Engineer: An exposed phenylalanine, flanked by a tyrosine and an arginine, marks this mostly helical site on a VapC toxin family PIN domain ribonuclease from Alphaproteobacteria.

The target sequence is: MVVVDTSVLIDYFRAVDTKETALLDTFIDADVEVLIGDLVLMELLQGVRTEQQAQSVLQELSVYRTITIAGPDCAIQAAQHYRQLRGIGITPRKSIDTLIATRCILDEIPLLFSDRDFEPFVNHLGLVSAAIS

The starting nanobody is: QVQLVESGGGLVQAGGTLKLSCAASGSIGRIAIMAWYRQAPGKQRELVASIRSKRRIKYADSVKGRFTISKDNAENTLYLRMNSLKPEDTAVYYCKARILSDDDFYDYWGQGTQVTVSS

Backbone model:
């Protein structure tokens, strides 16, 4: 199974050809379970302009299982991950990214991402990138 | 403003063949995705087949090997060739186009064309 980050899904909806959108197609064709984080869903729906667009996004994603990213366990661990990275001179730019990465670390699920802000979590905290070369 | 017009529906016996057409007209950005959906009475609209602007074709499991989606870029026309039709394929078939405009995407739908498969 794989969690897919917001930027990859935006590119996918727009039919933009990237390494990550090509991998997503590969996962779908191989019947790999695609998971949609609730915070990822929030970011996607924030990014559309009309309710009709929001309903289109929801309908397209309805075939995938939604998971809860946040929660007390993830919040506590995300705060620890933030402090660990700060202790080595890296400041995560977004709390949502820290929560998404932490959920994937806790649940041992690879993350498909294109945003380089996730790289410190791969390099230092055990996040598994679904786009392993 | 984009208009999608479906045609080619009708009544056919089980085992028969139909070819649906969807002509796209109007002016605006790039067509990113085109798709066929269907809706049987009392059921929700479901994806039948989709084609992305350059390469990716997807089929619902229920139609794989029987239906073929294709697109004529010169005519902006989407096709669905339906072979080995079954009574459970009876539905209104809708064309959808996803159009890119600036930073947004917009979905447009046709009016639908009825397909009826008799046993």
């Amino acid at each position: 199974m794989v969690v897919v980050d917001t930027s990859v899904l935006i590119d996918y909806f727009r039919a933009v050809d990237t390494k990550e959108t090509a991998l997503l197609d590969t996962f779908i064709d191989a019947d790999v379970e695609v998971l949609i984080g609730d915070l990822v869903l929030m970011e996607l729906l924030q990014g559309v302009r009309t309710e009709q667009q929001a309903q289109s996004v929801l309908q397209e994603l309805s075939v995938y299982r939604t998971i809860t990213i946040a929660g007390p366990d993830c919040a506590i661990q995300a705060a620890q991950h933030y402090r660990q990275l700060r202790g080595i001179g890296i400041t995560p730019r977004k709390s949502i990214d820290t929560l998404i990465a932490t959920r994937c670390i806790l649940d041992e699920i690879p993350l498909l991402f294109s945003d380089r802000d996730f790289e410190p979590f791969v390099n230092h905290l055990g996040l598994v990138s679904a786009a392993i070369s | 403003q984009v208009q999608l017009v479906e045609s080619g529906g009708g009544l056919v016996q089980a085992g028969g063949t139909l070819k649906l057409s969807c002509a796209a007209s109007g002016s605006i950005g790039r067509i990113a995705i085109m798709a066929w959906y269907r809706q049987a009475p009392g059921k929700q609209r479901e994806l039948v087949a989709s084609i992305r602007s350059k390469r990716r074709i997807k089929y619902a499991d229920s139609v794989k090997g029987r239906f073929t989606i294709s697109k004529d870029n010169a005519e902006n026309t989407l096709y669905l060739r339906m072979n080995s039709l079954k009574p459970e394929d009876t539905a209104v078939y809708y064309c959808k186009a996803r159009i890119l405009s600036d930073d947004d995407f917009y979905d447009y739908w046709g009016q639908g064309t009825q397909v009826t498969v008799s046993s």

Analyst: Every structure and outcome here is a computed prediction, untested at the bench. Numbering runs sequentially along each chain, without an antibody scheme. Each design is built on and compared with the best so far, called the reference.

Engineer: What does R52A/D104G/F105D do? In CDR2, R52 hydrogen-bonds to target Y12. In CDR3, D104 forms a salt bridge with target R49, and F105 rests against that phenylalanine, F13.

Analyst: It is expected to hurt, and no reliable pose emerges. Two polar contacts and an aromatic one lose their side chains together, so the blame can't be divided.

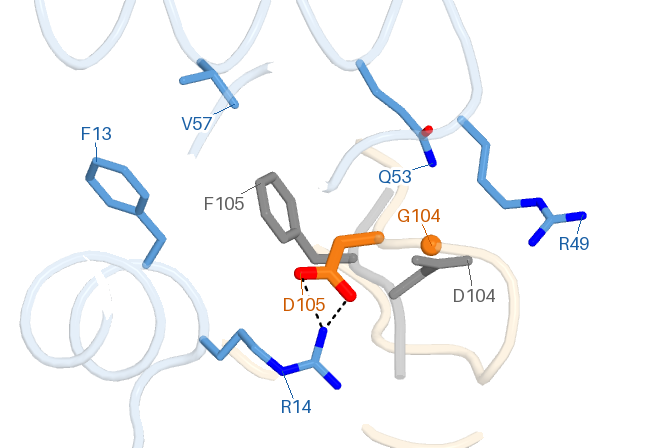
F105D/D104G near target F13, R49 and Q53, with old side chains gray, new ones orange and target residues blue. Dashes in these pictures mark polar contacts in a single prediction; only those that persist from model to model count as bonds in the text.

Engineer: And D104K/D107A? These CDR3 aspartates meet target R49 and S56, respectively.

Analyst: The modelled interface deteriorates sharply, leaving the binder's placement uncertain. Lysine probably repels the arginine that aspartate attracts, while alanine has no side-chain group to hydrogen-bond with the serine.

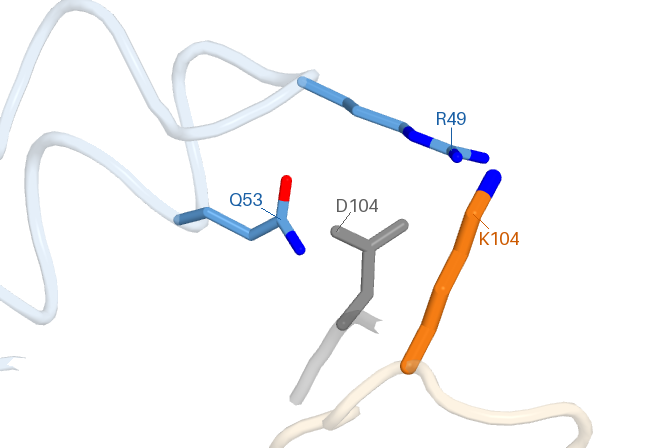
D104K laid onto the earlier pose, beside target R49 and Q53.

Engineer: What about I33A/Y106P? I33 in CDR1 grazes target F13 and A15, and Y106 in CDR3 just reaches target Q53.

Analyst: That pair is expected to hurt. A33 has no stable contact, and P106 still grazes target Q53. Binder R52 gains a salt bridge to target D25, among other additions, but D103 loses its backbone hydrogen bond to target R14. Either swap may disturb the shape of the loops.

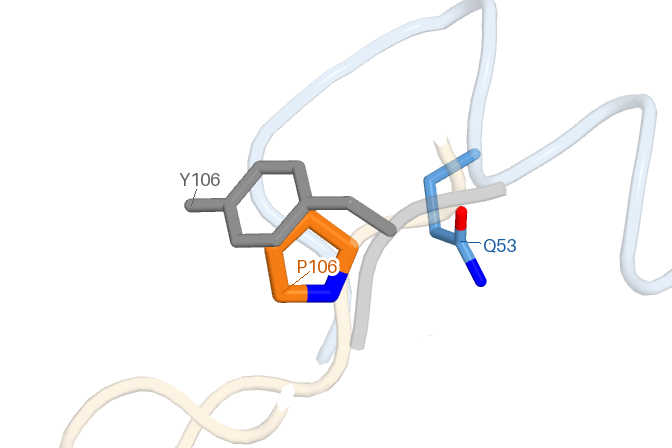
Y106P beside target Q53.

Engineer: How does R52E/R98Y fare? R52 lies against target Y12, while R98 in CDR3 bonds to the target's F13 backbone and pairs with its E60.

Analyst: It is expected to hurt badly, with no dependable pose. Removing two positive charges and adding a negative one plausibly suits the target's acidic D25 and E60 poorly.

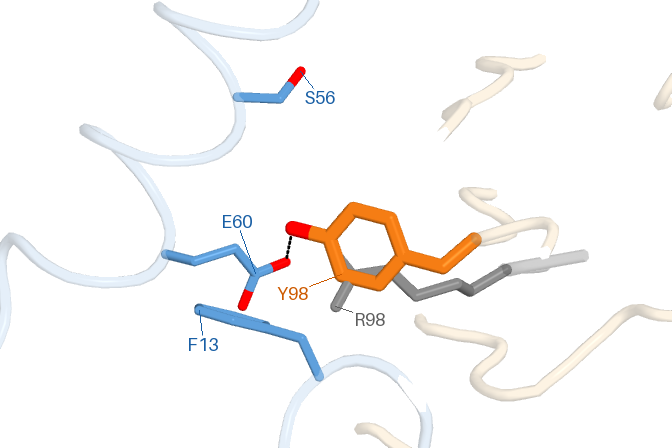
R98Y with target F13, S56 and E60.

Engineer: Take K58R/F105W. K58 in CDR2 brushes target I28, and F105 sits against target F13.

Analyst: The modelled interface improves, and this becomes the reference. R58 forms salt bridges with target D25 and D29 and leans on I28 between them. W105 keeps the backbone hydrogen bond to target Q53 and packs along that helix at Q53, S56 and V57. Arginine's broad charged tip and tryptophan's larger ring may both contribute.

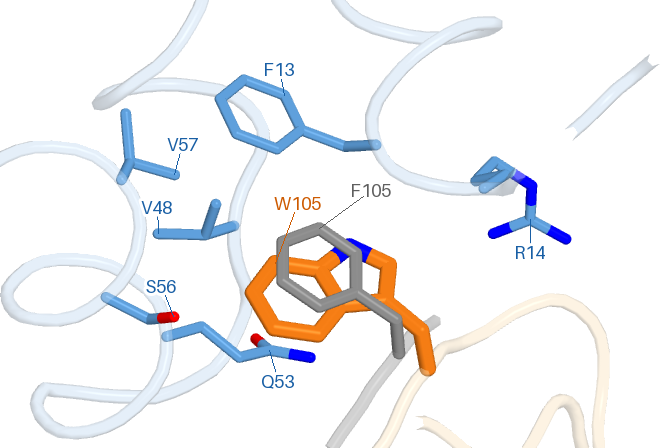
F105W among target F13, Q53, S56 and V57.

Engineer: What follows from A32G/R98K/D107N? A32 in CDR1 skims target R14 and A15. R98 bonds to target F13, S56 and E60, and D107 to target Q52 and S56, though it lies near the like-charged E60.

Analyst: The modelled interface deteriorates greatly, and the pose becomes unreliable. The swaps look conservative, but lysine may be unable to reproduce arginine's hydrogen bonds, and glycine may loosen CDR1.

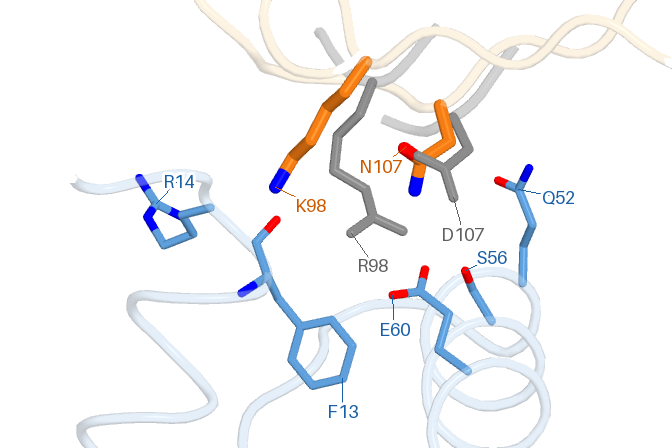
R98K/D107N laid onto the earlier pose, with target F13, Q52, S56 and E60.

Engineer: And L100Y alone? This CDR3 leucine nestles against target R14.

Analyst: It is expected to hurt. Y100 holds no lasting contact, which suggests that a compact aliphatic group fits against the arginine better than a long aromatic one.

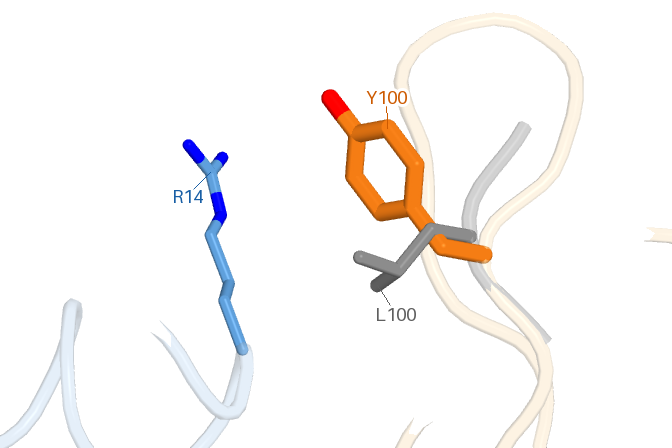
L100Y beside target R14.

Engineer: Consider R56W/L100I/D103A. R56 in CDR2 pairs with target D17 and D25 and also meets the target's T21 and A22. In CDR3, L100 packs against target R14, with which D103 makes a backbone hydrogen bond.

Analyst: Together they are expected to help, and all carry forward. W56 hydrogen-bonds to target D25 and covers the target's D25, T26 and D29. I100 reaches target R14 and A15, while A103 only skims that arginine. Binder R30 and framework R45 gain hydrogen bonds, though R98 loses its bond to target F13. Broader packing may explain the gain, but no swap is isolated.

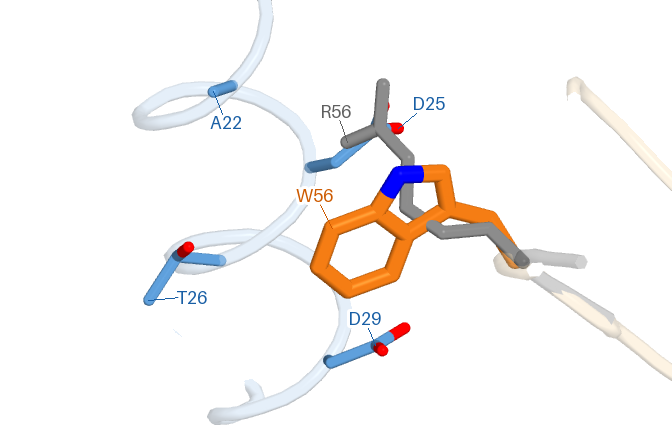
R56W with the old binder laid onto the new pose, near target A22, D25, T26 and D29.

Engineer: What of R30I? That CDR1 arginine now hydrogen-bonds to the backbone of target A15.

Analyst: The modelled interface is about as good as before, so the reference stays. I30 makes no persistent contact, implying that the bond is worth little.

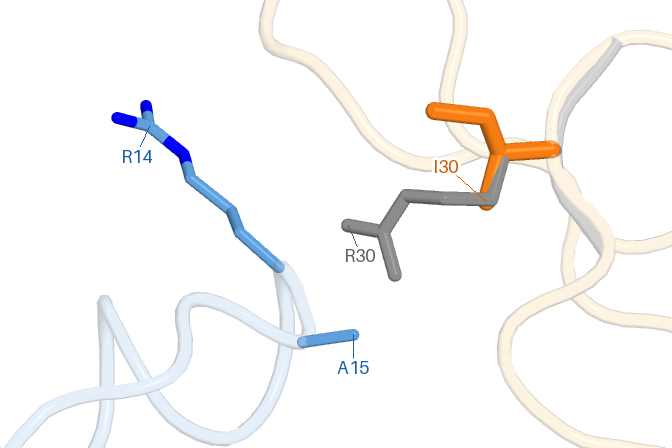
R30I near target R14 and A15.

Engineer: Then R30I/W56R/R58K? Besides R30's bond, this involves W56, lying over target D25, T26 and D29, and R58, which engages target Y12, D25, I28 and D29.

Analyst: That is expected to hurt severely. I30 is disengaged, R56 returns to target D17, T21 and D25, and K58 merely brushes target I28 and Y64. Since R30I alone is neutral, the two CDR2 reversions probably carry the cost.

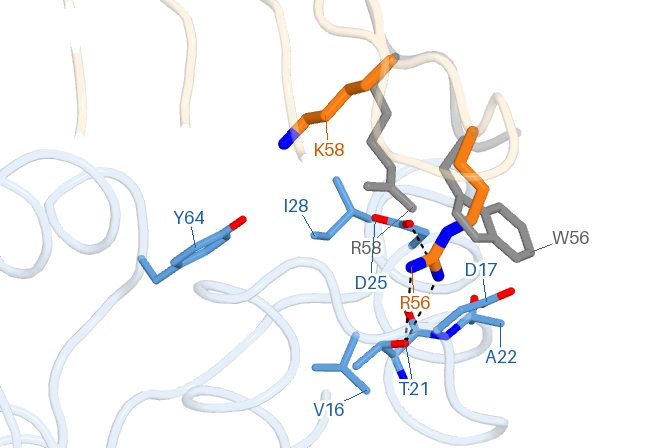
W56R/R58K with the old binder laid onto the new pose, near target D17, T21, D25 and I28.

Engineer: How about R30V/Y106A? R30 bonds to target A15, and Y106 now rests on target R49.

Analyst: The modelled interface deteriorates. Neither new residue keeps a contact, and the binder also loses some packing at W56 and I100, despite new hydrogen bonds elsewhere. Position 30 tolerates isoleucine, so losing the tyrosine ring is the likelier cause.

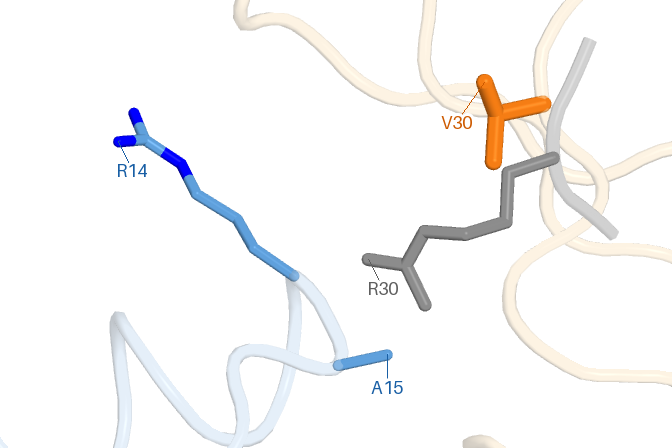
R30V near target R14 and A15.

Engineer: What happens with K96N/D104V/W105D, all in CDR3? K96 pairs with target E60, D104 with target R49, and W105 touches target F13, R14, Q53, S56 and V57.

Analyst: These are expected to hurt greatly, and no convincing pose remains. Two salt bridges lose their binder charges, and a small acid replaces a broad ring, any of which could matter.

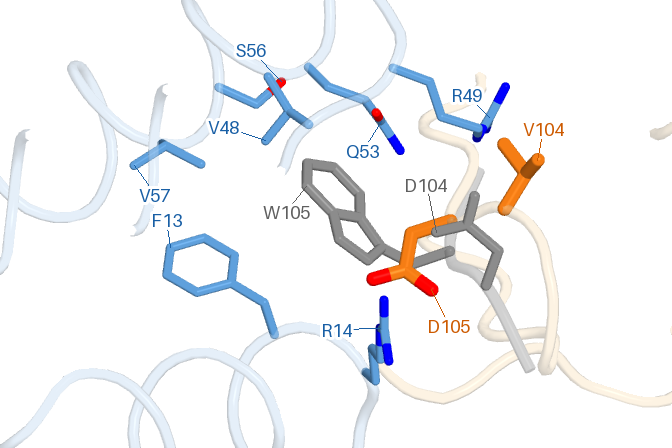
W105D/D104V laid onto the earlier pose, with target F13, R49, Q53 and V57.

Engineer: And R98S/Y106V? R98 has its salt bridge to target E60, and Y106 its contact with target R49.

Analyst: The modelled interface deteriorates steeply, with no trustworthy placement of the binder. Both replacements are probably too short to reach those partners, and serine lacks the charge.

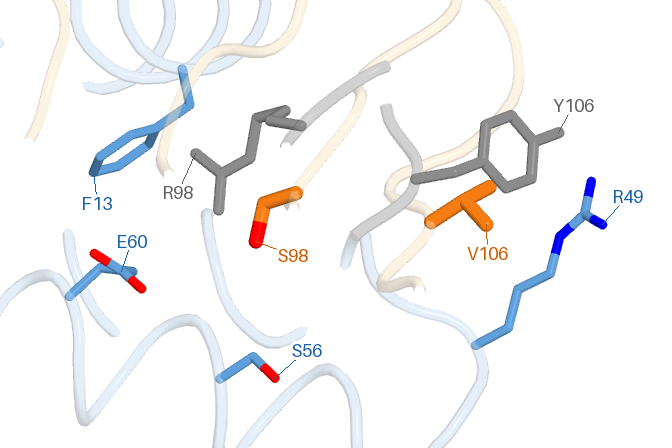
R98S/Y106V with target F13, R49, S56 and E60.

Engineer: What about K54N? This CDR2 lysine has no consistent contact with the target.

Analyst: It is expected to help, and it joins the reference. N54 has no consistent contact either, so the contacts don't explain the gain.

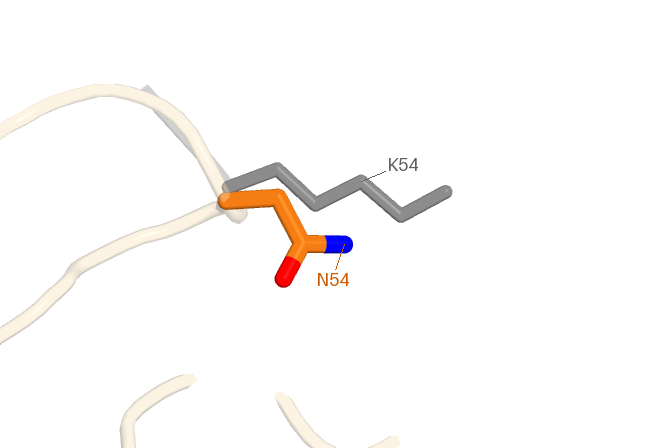
K54N, with no target residue close enough to draw.

Engineer: How does W56R/I100L/W105F compare? W56 covers target D25, T26 and D29, I100 meets target R14 and A15, and W105 spans from target F13 to V57.

Analyst: The modelled interface deteriorates markedly. R56 forms salt bridges with target D25 and D29, but L100 packs only against target R14, and F105 only against target F13. The binder's K96 also loses its salt bridge. The new charge pairs apparently can't make up for these losses.

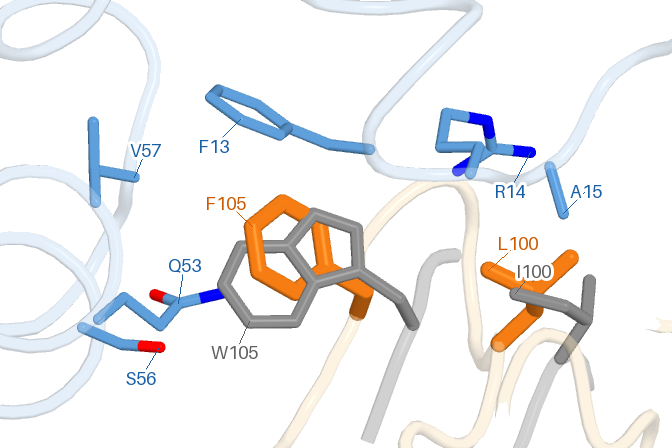
W105F/I100L among target F13, R14, A15, Q53 and V57.

Engineer: And R58N/A103L? R58 pairs with target D25 and leans on target I28, while A103 hardly reaches target R14.

Analyst: Those swaps are expected to hurt. N58 keeps the packing but not the salt bridge, and L103 remains peripheral. The missing charge is a plausible cause, though binder R45 and D104 also lose hydrogen bonds.

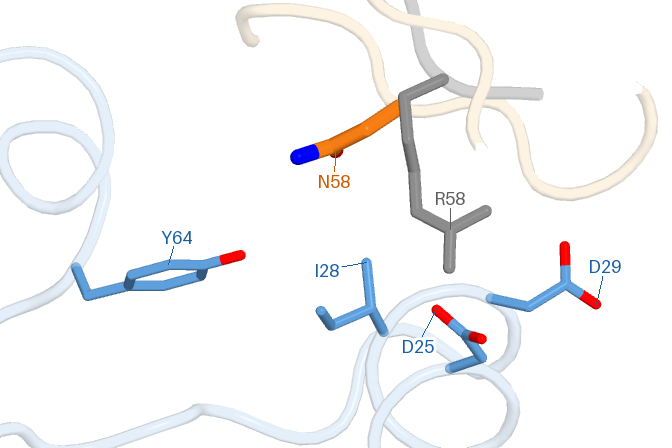
R58N near target D25, I28, D29 and Y64.

Engineer: What about R52K/R58D/D104A? R52 engages target Y12 and D25, R58 target D25 and I28, and D104 target R49 and Q53.

Analyst: The modelled interface deteriorates heavily, and no pose is credible. D58 would face an acidic patch, and A104 can't pair with target R49, so the effect of lysine at 52 can't be separated out.

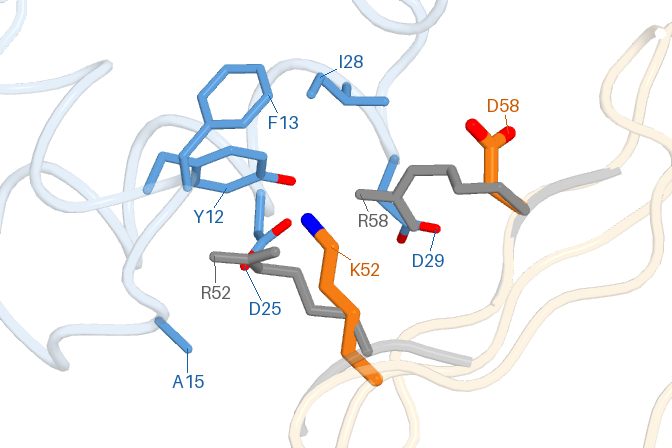
R52K/R58D laid onto the earlier pose, with target Y12, D25, I28 and D29.

Engineer: Which design is best overall?

Analyst: The one carrying K54N/R56W/K58R/L100I/D103A/F105W. Its interface is confidently predicted and improves greatly on the starting model.

Its sequence is: QVQLVESGGGLVQAGGTLKLSCAASGSIGRIAIMAWYRQAPGKQRELVASIRSNRWIRYADSVKGRFTISKDNAENTLYLRMNSLKPEDTAVYYCKARIISDADWYDYWGQGTQVTVSS

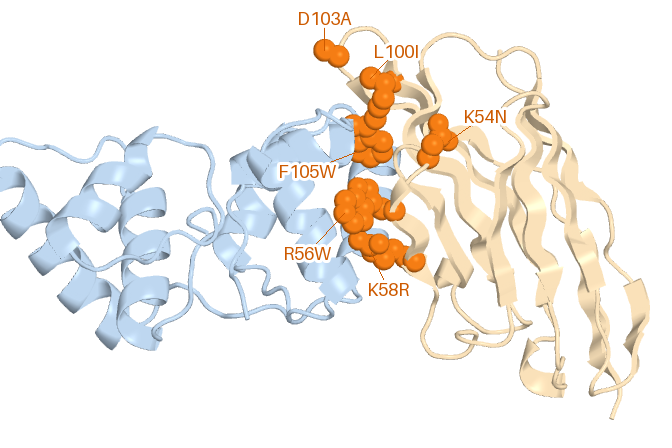
The whole final complex, target pale blue and binder pale orange, with side chains that differ from the start as orange spheres.

Engineer: So what does this target want from a binder?

Analyst: The predictions favor broad packing bordered by matched charges. That means tryptophan at binder position 105, between target F13 and the helix bearing Q53 and V57, and another at 56, over target D25, T26 and D29. A compact aliphatic residue at 100 suits target R14, and tyrosine at 106 suits target R49.

For charge, they favor binder arginines at 52 and 58 facing target D25, binder K96 and R98 facing target E60, and aspartate at 104 facing target R49. Most of these preferences are inferred from combined swaps. Binder position 30 tolerates isoleucine, and 54 prefers asparagine to lysine for no evident reason.

The predictions disfavor designs that put acids at 52, 58 or 105, strip the acid from 104, replace R98 or Y106, or place tyrosine at 100.